# Notebook: a nanobody against 2-iminobutanoate/2-iminopropanoate deaminase

The target is 2-iminobutanoate/2-iminopropanoate deaminase, and the binder is a nanobody; residues are numbered sequentially along each chain.

Target sequence: MASVVRKIISTAKAPAPLGAYSQAVLVDRTMYIAGQIGIEPSSGQLVSGGVKEEAKQAFKNLGEILKAAGCDFSNVVKTTVLMADMKDFSDMNDIYGQFFKSNCPARVSFQVAALPKGARIEIEAIAIQGPIQNVPASL

Starting binder, the first template: DVQLVESGGGVVQPGGSLRLSCVASGYTDGLAVTGWYRQAPGKEREKVAHILFDGDTDYADSAKGRFTISRDESKNTVYLQMNSLRPEDTAAYYCRADLFRSPPSYWGQGTLVTVSS

The two are predicted to dock like this:
Amino acid sequence: MASVVRKIISTAKAPAPLGAYSQAVLVDRTMYIAGQIGIEPSSGQLVSGGVKEEAKQAFKNLGEILKAAGCDFSNVVKTTVLMADMKDFSDMNDIYGQFFKSNCPARVSFQVAALPKGARIEIEAIAIQGPIQNVPASL
Amino acid sequence: DVQLVESGGGVVQPGGSLRLSCVASGYTDGLAVTGWYRQAPGKEREKVAHILFDGDTDYADSAKGRFTISRDESKNTVYLQMNSLRPEDTAAYYCRADLFRSPPSYWGQGTLVTVSS
């Protein structure tokens, strides 16, 4: 039985892990990306300005991790959006829709008791490395 | 796709009241948030009020104490009761819906509210 290749994905342009985890793990073509919150990588601090500014930064961090694996947002097939308060949903969705416009990932979103550093949003993603052929849903 | 149809706009005098309605249809994923935005000529669209799936509500500061959002689940309808209307409330009012699992937000065509003496 041939072994499966596991590759640790890392970039200095996204927040460094603060524990026993990786920014992302690539297994064959499937990339599992650690949850991203609105931490500015160089300062290590949560950005101010509420859920919209945090979402922008979280997506920027996600984008840098994707780029480190030769991917972009079109490679994302699944997202999990963790919310501190569902009253922020529409504001979150405004920002989310700037990054996912067509052939959108499968998504789940829900409220949690708390997020790291008191964040308003955390975004976890699964991406597929390499070219993706999008086929019509009706076939 | 989600269809949103607003009604209830019109012309009223300052201090008057209007009730806006938004009927939602065409969704299979649950609505996470339904609400009202408005846009006055030359201004950016702004949130007025929204109601979450669990009935929790949230209001812009300009709407607090004067506007009430409510929902009738049996009619798939969200209402905005607008009391003590002022000339600065004059705007096109848009219904918005966000689904739990689908990222596009959906908008109605809008209903005009004019508050003038």
């Amino acid at each position: 039985m041939a072994s499966v290749v596991r590759k640790i994905i890392s970039t200095a342009k996204a927040p460094a892990p603060l524990g026993a985890y990786s920014q992302a793990v690539l297994v064959d073509r499937t990339m599992y990306i650690a949850g991203q919150i609105g931490i500015e990588p160089s300062s290590g601090q949560l950005v101010s300005g509420g859920v919209k500014e945090e979402a922008k930064q979280a997506f920027k961090n996600l984008g840098e991790i994707l780029k480190a694996a030769g991917c972009d947002f079109s490679n994302v097939v699944k997202t999990t959006v963790l919310m501190a308060d569902m009253k922020d949903f529409s504001d979150m969705n405004d920002i989310y829709g700037q990054f996912f416009k067509s052939n959108c990932p499968a998504r789940v979103s829900f409220q949690v008791a708390a997020l790291p550093k008191g964040a308003r949003i955390e975004i976890e993603a699964i991406a597929i490395q390499g070219p993706i052929q999008n086929v019509p849903a009706s076939l | 796709d989600v269809q949103l149809v607003e009604s209830g706009g019109g012309v009223v005098q300052p201090g008057g009241s209007l009730r806006l309605s938004c009927v939602a249809s065409g969704y299979t994923d649950g609505l996470a948030v339904t609400g009202w935005y408005r846009q006055a000529p030359g201004k950016e669209r702004e949130k007025v009020a929204h109601i979450l799936f669990d009935g929790d509500t949230d209001y812009a500061d300009s709407a607090k104490g004067r506007f009430t959002i409510s929902r009738d689940e049996s009619k798939n309808t969200v209402y905005l009761q607008m009391n003590s209307l002022r000339p600065e409330d004059t705007a096109a009012y848009y219904c918005r819906a966000d689904l739990f699992r689908s990222p596009p937000s959906y908008w109605g065509q809008g209903t005009l509210v004019t508050v003038s003496s």

Every structure and every effect described here is computed, read from the interface score of a structure prediction model, and no experiment has confirmed any of it.

## 1. D98L

The first candidate makes one swap in CDR3, the binder's third variable loop. In the template, the acidic side chain of D98 lies against F89 and S90 on a target helix and hydrogen-bonds to target S90 and N93. Leucine is similar in size but greasy and uncharged.

The swap is predicted to diminish binding severely, so the template stays as it is. The model no longer settles on a clear placement for the binder, leaving no new contacts to read. A likely reason is that leucine can still offer F89 a nonpolar surface but cannot hydrogen-bond to S90 or N93.

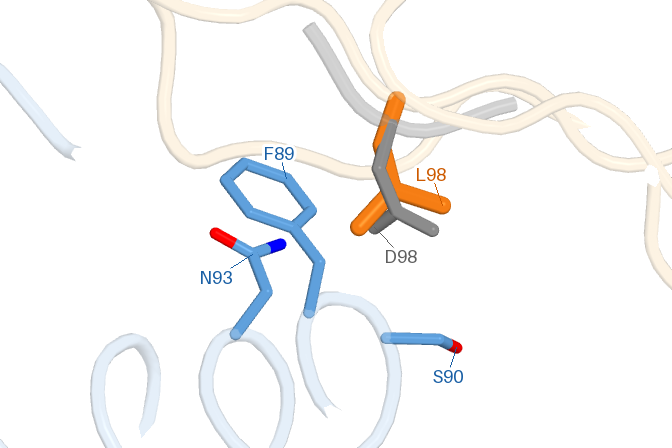
Close-up of D98L with target residues F89, S90 and N93; the old side chain is gray, the new one orange and the target blue. The close-ups each come from a single predicted structure, whose polar contacts are dashed; only those that persist from model to model count as bonds in the text.

## 2. D98W

The same position is tried again, this time with a large aromatic residue. The aspartate being replaced is the one that touches target F89 and S90 and hydrogen-bonds to S90 and N93.

The result is another large predicted loss, and the template is kept. Again no dependable pose emerges. Tryptophan could in principle stack near F89, but it is much bulkier than aspartate and carries no negative charge, which probably suits this polar spot poorly.

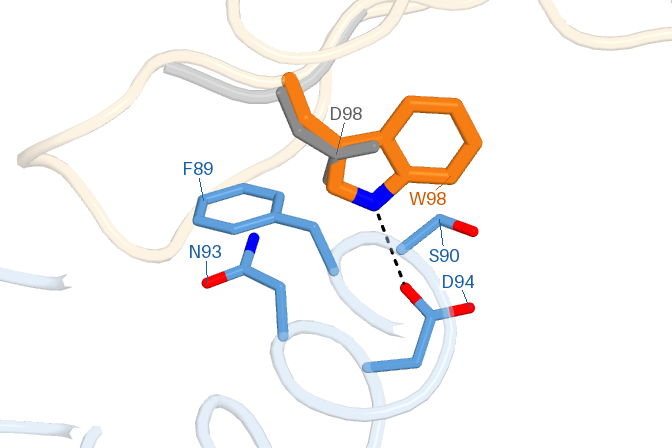
Close-up of D98W with target residues F89, S90, N93 and D94.

## 3. R96D and S105R

This candidate pairs two CDR3 swaps. Binder R96 forms a salt bridge with target D94, and its side chain also hydrogen-bonds to the backbone of target S90 and rests against that residue. Binder S105 only grazes target N93. Together the swaps remove a positive charge at 96 and add one at 105.

The modelled interaction becomes far weaker, and the template carries on unchanged. The binding pose is lost from the prediction. Aspartate at 96 would put a negative charge where the arginine faced acidic D94, a plausible source of repulsion, though the pair of swaps cannot be separated here.

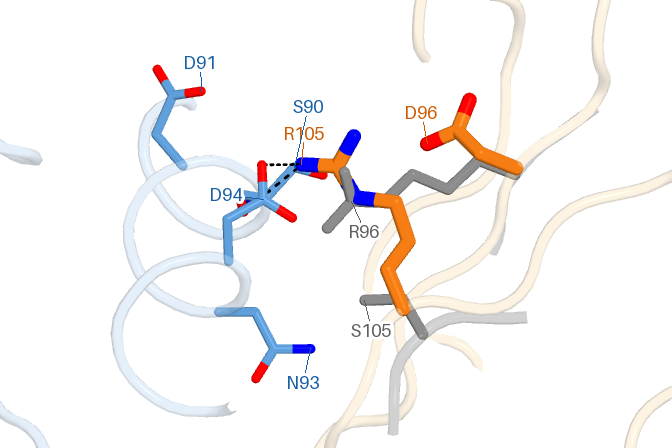
Close-up of R96D and S105R with target residues S90, D91, N93 and D94.

## 4. V33D and R96W

Here one swap falls in CDR1 and the other in CDR3. Binder V33 makes nonpolar contact with target F89. R96 is again the partner of target D94 and S90. The candidate therefore puts an acid beside an aromatic ring and an aromatic ring beside an acid.

A steep predicted loss follows, and neither swap is kept. The model offers no reliable placement. Both changes look mismatched in polarity, since tryptophan cannot form a salt bridge with D94 and a charged aspartate is a poor neighbor for F89, but their shares in the loss are unknown.

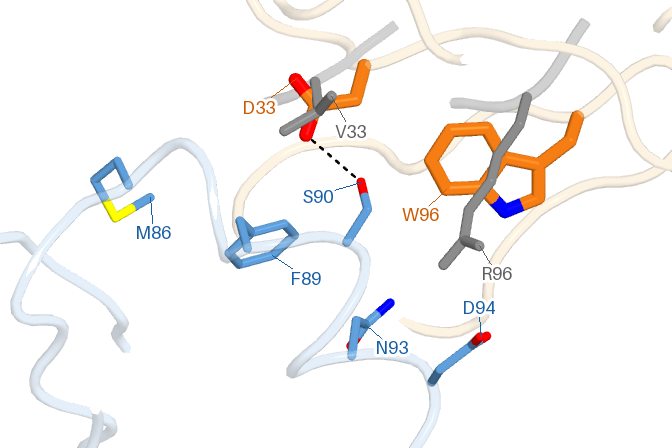
Close-up of V33D and R96W with target residues M86, F89, S90, N93 and D94.

## 5. A32M and D56E

Binder A32, in CDR1, touches target F89 with its small methyl group. Binder D56, in CDR2, sits near target K87 with only slight contact. Methionine is longer and more flexible than alanine; glutamate keeps the acid of D56 and extends it.

The prediction shows essentially no change, and the template is retained. The new contacts look richer all the same: M32 reaches both M86 and F89 on the target, and E56 forms a salt bridge with target K87. The extra contacts may carry a cost the contact picture does not show.

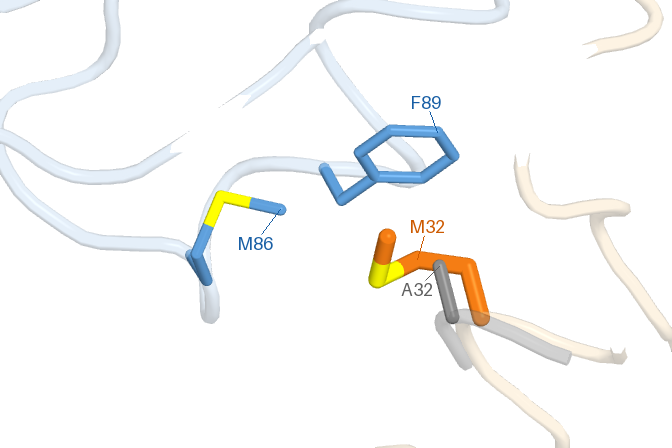
Close-up of A32M with target residues M86 and F89.

## 6. L52Q and R96G

Binder L52, in CDR2, lies against target M86 and K87. R96, in CDR3, holds its salt bridge to target D94 and its contacts with S90. This candidate exchanges the leucine for a polar glutamine and strips the arginine back to glycine, which has no side chain.

The pair is predicted to cut binding drastically, so both swaps are dropped. No clear pose survives. Glycine cannot replace the charge or hydrogen bonding of R96, which fits the outcome; whether L52Q adds to the damage cannot be told.

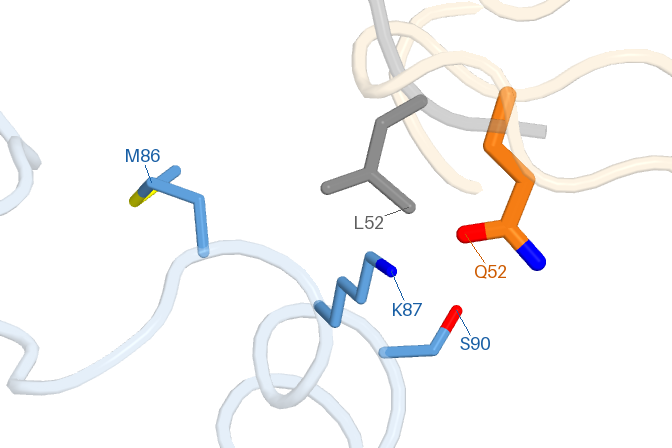
Close-up of L52Q with target residues M86, K87 and S90.

## 7. D56Q and L99P

Binder D56 is the CDR2 residue with slight contact to target K87. L99, in CDR3, hydrogen-bonds through its backbone to R107 on a target strand. The swaps bring in a neutral glutamine and a rigid proline.

The modelled interaction gets stronger, and this candidate becomes the new template with both swaps. P99 keeps the backbone hydrogen bond to target R107, and binder R101 gains one to the same residue. In exchange, S102 loses its backbone bond to R107, and P103 gives up its contacts with target N93 and C104. Proline may steady the loop in a favorable shape, but the contacts alone do not settle this, and the credit cannot be divided.

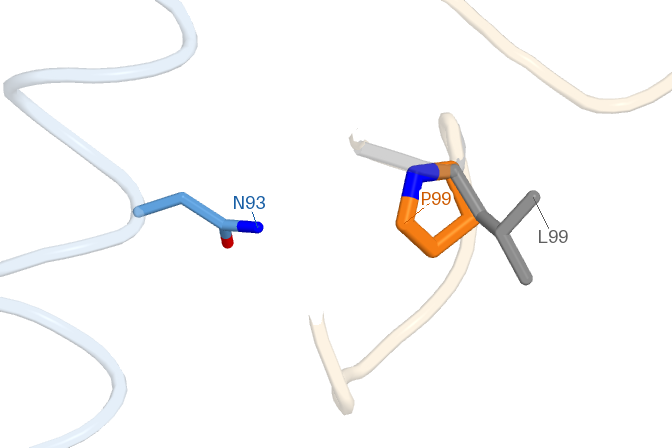
Close-up of L99P with target residue N93.

## 8. D98S

Position 98 returns in the new template, now with a smaller polar residue. D98 still lies against target F89 and S90 and hydrogen-bonds to S90 and N93. Serine can hydrogen-bond too, but it is shorter and uncharged.

The prediction falls heavily, and the template keeps D98. The binder again has no trustworthy placement. Polarity alone seems not to be enough; the aspartate's charge, its length or both probably matter.

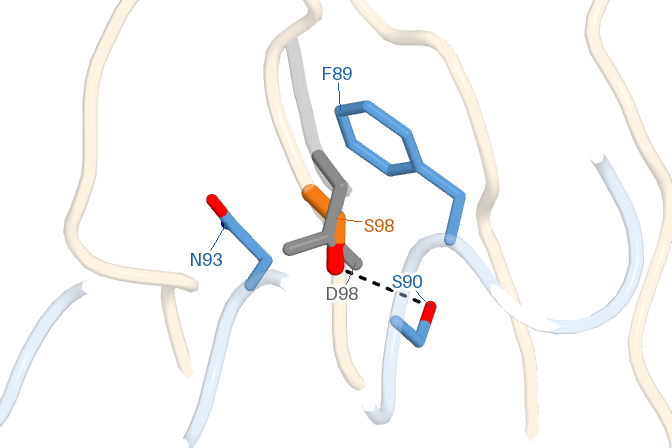
Close-up of D98S with target residues F89, S90 and N93.

## 9. H50E

This single swap is in CDR2. Binder H50 sits close to target S90 without a firm contact. Glutamate replaces the ring with a flexible, negatively charged chain.

The swap is predicted to boost binding, and E50 joins the template. E50 hydrogen-bonds to target S90, and binder Y37 and K47 gain hydrogen bonds to the same serine. D98 gives up its bond to S90, while P103 loses contact with target Y96. The likely benefit is a strongly polar group placed within reach of a polar serine.

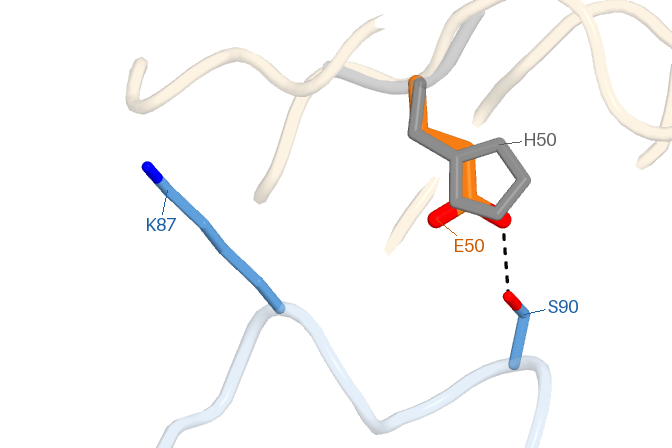
Close-up of H50E with target residues K87 and S90.

## 10. E50G and R96S

Both swaps shorten side chains in the updated template. Binder E50 hydrogen-bonds to target S90. Binder R96 forms the salt bridge with target D94 and also engages S90.

A very large predicted loss results, and the template is unchanged. No convincing pose is found. Glycine has no side chain to offer S90, and serine has no charge to offer D94, so either swap could contribute.

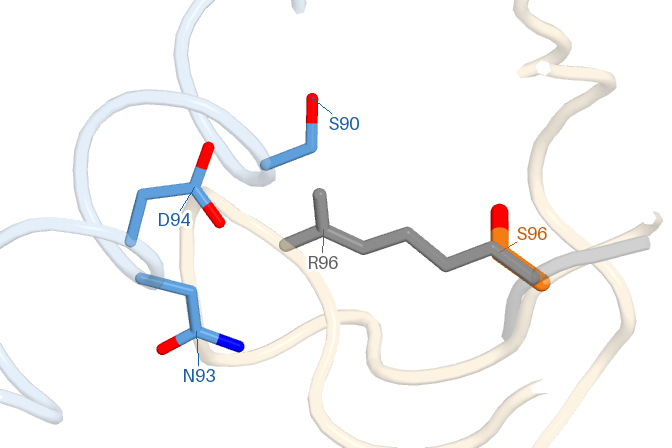
Close-up of R96S, the variant laid onto the earlier design's pose, with target residues S90, N93 and D94.

## 11. F100W and P103G

Two CDR3 positions change together. Binder F100 rests its ring against target M86 and hydrogen-bonds through its backbone to target R107. P103 has no steady contact in this template. Tryptophan offers a larger aromatic surface, and glycine a more flexible backbone.

This brings a predicted gain, and both swaps enter the template. W100 now covers target F89 as well as M86 and keeps its backbone bond to R107. Nearby, binder S102 hydrogen-bonds to target Y96 and also touches R107. The broader ring plausibly suits the nonpolar M86 and F89, while the part played by G103 remains open.

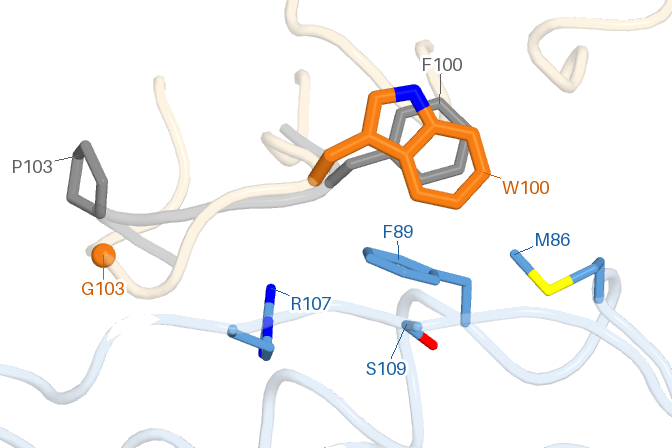
Close-up of F100W and P103G with target residues M86, F89, R107 and S109.

## 12. G103I and S105D

Binder G103 and S105, both in CDR3, each make only light contact with target N93. The candidate adds a branched, greasy side chain at 103 and a negative charge at 105.

Binding is predicted to drop sharply, and the template holds. I103 does find target Y96, but binder S102 loses its own contacts with that tyrosine, and R101 loses its backbone bond to target R107. D105 also sits near target D94, where two like charges would be expected to repel.

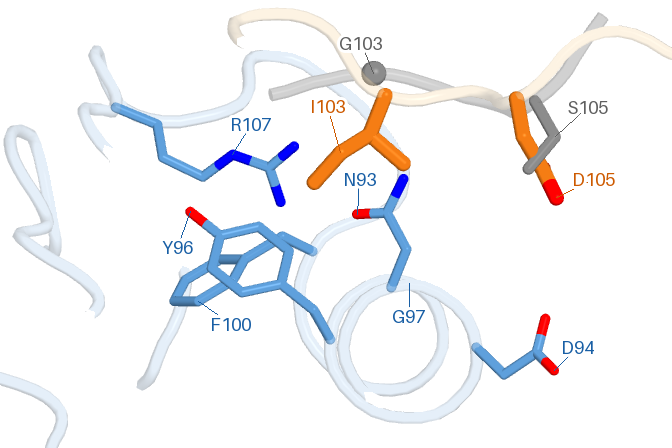
Close-up of G103I and S105D with target residues N93, D94, Y96, G97, F100 and R107.

## 13. E50N and D98N

Two acids give way to their neutral relative, asparagine. Binder E50 hydrogen-bonds to target S90; D98 lies against target F89 and hydrogen-bonds to N93.

The modelled interaction weakens greatly, so both acids remain in the template. The complex has no well-defined pose. Asparagine nearly matches aspartate in size and can still hydrogen-bond, which hints that charge matters at 98, but the simultaneous change at 50 blurs that reading.

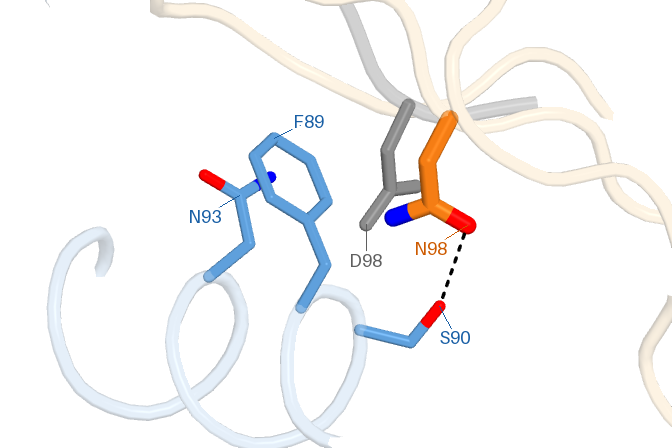
Close-up of D98N with target residues F89, S90 and N93.

## 14. D98Y and W100Q

This candidate places an aromatic ring at 98 and removes one at 100. Binder D98 contacts target F89 and N93. Binder W100 spreads over target M86 and F89 and hydrogen-bonds through its backbone to R107.

The outcome is a severe predicted loss, and neither swap is carried forward. The model cannot place the binder with confidence. Tyrosine lacks the acid, and glutamine lacks the broad nonpolar ring; either lack could be to blame.

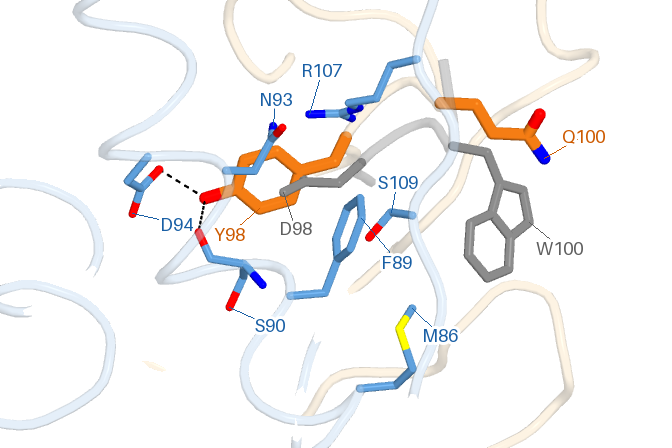
Close-up of D98Y and W100Q with target residues M86, F89, S90, N93, D94, R107 and S109.

## 15. E50H and W100F

Both positions go back to residues seen in earlier templates. Binder E50 hydrogen-bonds to target S90, and W100 covers target M86 and F89.

The interaction is modelled as weaker, though not drastically so, and the template stays put. H50 only skims S90, and K47 loses its hydrogen bond to that serine. F100 keeps M86 and its backbone bond to R107 but lets go of F89. Binder V33 regains F89 and D98 regains S90, apparently without making up the difference. A smaller ring and a lost acid both fit the decline.

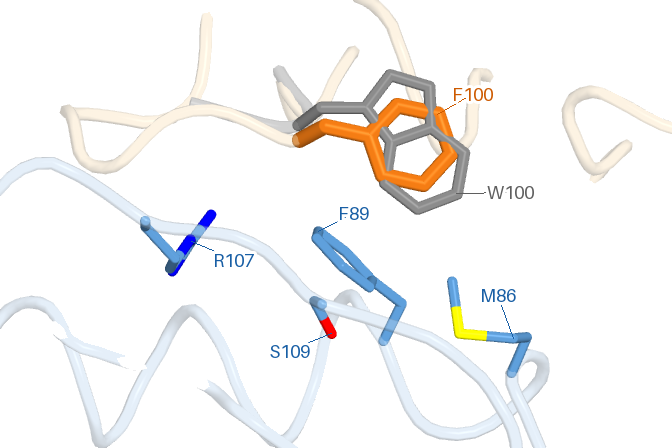
Close-up of W100F with target residues M86, F89, R107 and S109.

## 16. S102Y and S105H

Binder S102 hydrogen-bonds to target Y96 and also touches R107. S105 sits lightly against target N93. Both small CDR3 serines are exchanged for larger ring-bearing residues.

A predicted loss follows, and the serines stay. Y102 finds no lasting contact, H105 only brushes target N93 and D94, and W100 loses its contact with F89. The bulk of tyrosine may not fit where serine did, though H105 could also play a part.

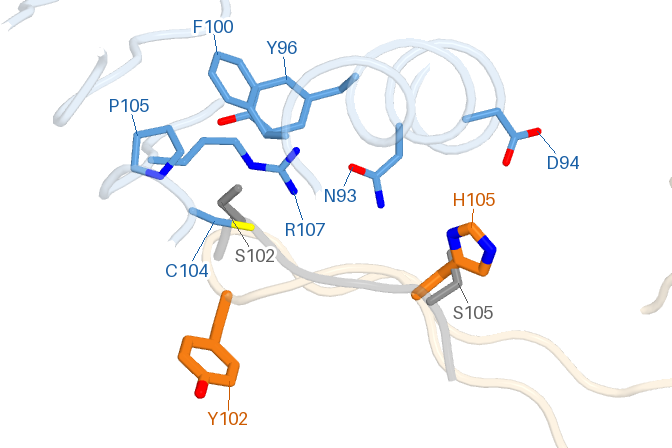
Close-up of S102Y and S105H with target residues N93, D94, Y96, F100, C104, P105 and R107.

## 17. R96N

This time R96 changes alone. Its side chain forms a salt bridge with target D94 and hydrogen-bonds to the backbone of target S90. Asparagine is polar but shorter and neutral.

The predicted loss is large, and R96 is retained. The model gives no firm placement. With no second swap to share the blame, the result points to the arginine itself, most likely its positive charge opposite D94 and its longer reach.

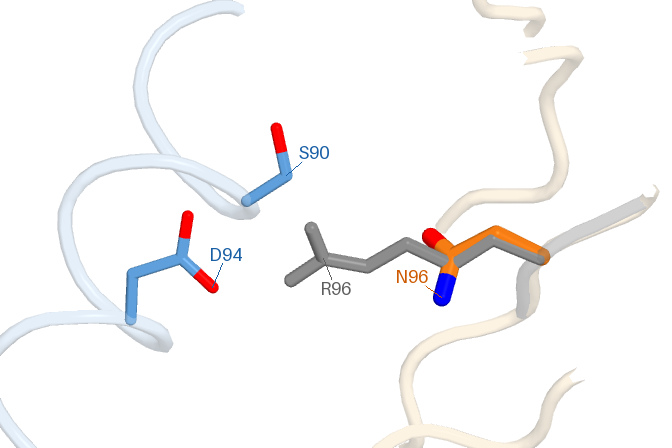
Close-up of R96N, the variant laid onto the earlier design's pose, with target residues S90 and D94.

## 18. E50D and T57D

Both swaps are in CDR2. Binder E50 hydrogen-bonds to target S90, and T57 lies at the edge of contact with target K87. Aspartate at 50 keeps the charge on a shorter chain; at 57 it adds a new negative charge near a lysine.

The candidate is predicted to diminish binding, and the template is not replaced. D50 makes only marginal contact with S90, and D57 gains no firm hold on K87. Binder K47 loses both its hydrogen bond to S90 and its salt bridge to target D91, while D98 regains a bond to S90. The shorter acid probably falls short of S90, though T57D may contribute.

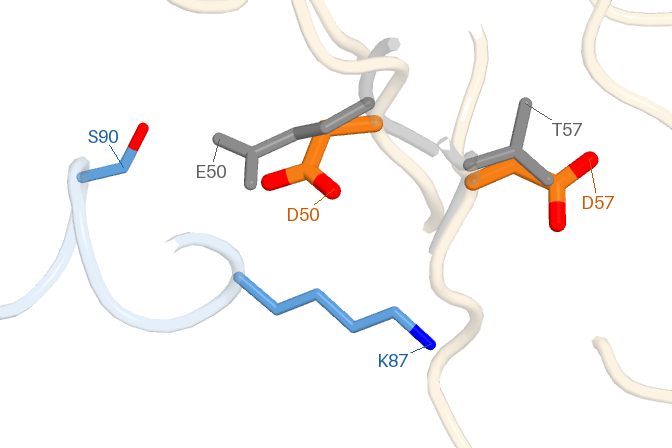
Close-up of E50D and T57D with target residues K87 and S90.

## Best design and what this target wants

The best design is the template set by F100W and P103G, which also carries D56Q, L99P and H50E. Its predicted gain over the starting binder is large, and its modelled interface is moderately confident.

Final binder sequence: DVQLVESGGGVVQPGGSLRLSCVASGYTDGLAVTGWYRQAPGKEREKVAEILFDGQTDYADSAKGRFTISRDESKNTVYLQMNSLRPEDTAAYYCRADPWRSGPSYWGQGTLVTVSS

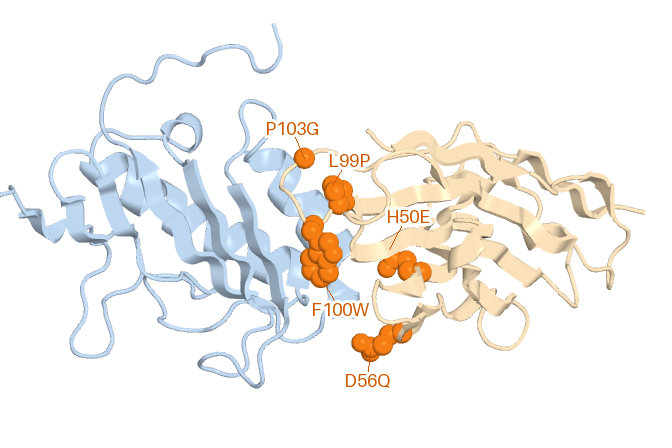
The whole final complex, with the target pale blue, the binder pale orange and the side chains that differ from the start shown as orange spheres.

The predictions favor a binder that meets the target helix around M86 to Y96 with well-placed charges and one broad aromatic ring, while its CDR3 backbone bonds to R107 on the neighboring strand.

Position 96 calls for arginine, facing target D94 and S90. Every replacement tried there comes with a large predicted loss, and asparagine shows it alone. Position 98 calls for aspartate, close to target F89 and N93. Leucine, tryptophan and serine each fail there as single swaps, so neither grease, bulk nor a small hydroxyl appears to substitute; the asparagine and tyrosine results agree but come with second swaps.

At position 50, glutamate is favored over histidine by a single-swap comparison, with target S90 as its partner. The shorter aspartate also looks poorer, less certainly. At position 100, a large aromatic ring over target M86 and F89 seems best, with tryptophan ahead of phenylalanine, although each comparison includes another change. Proline at 99 and glutamine at 56 arrive together, so their separate value is unknown.

The predictions advise against negative charge near target D94, as R96D and S105D both suggest within paired swaps. They also give reason for caution about bulk at 102 and 103, where small residues accompany the better contacts with target Y96. Finally, added contacts are not a promise of a better design: A32M and D56E gain several, and the prediction hardly moves.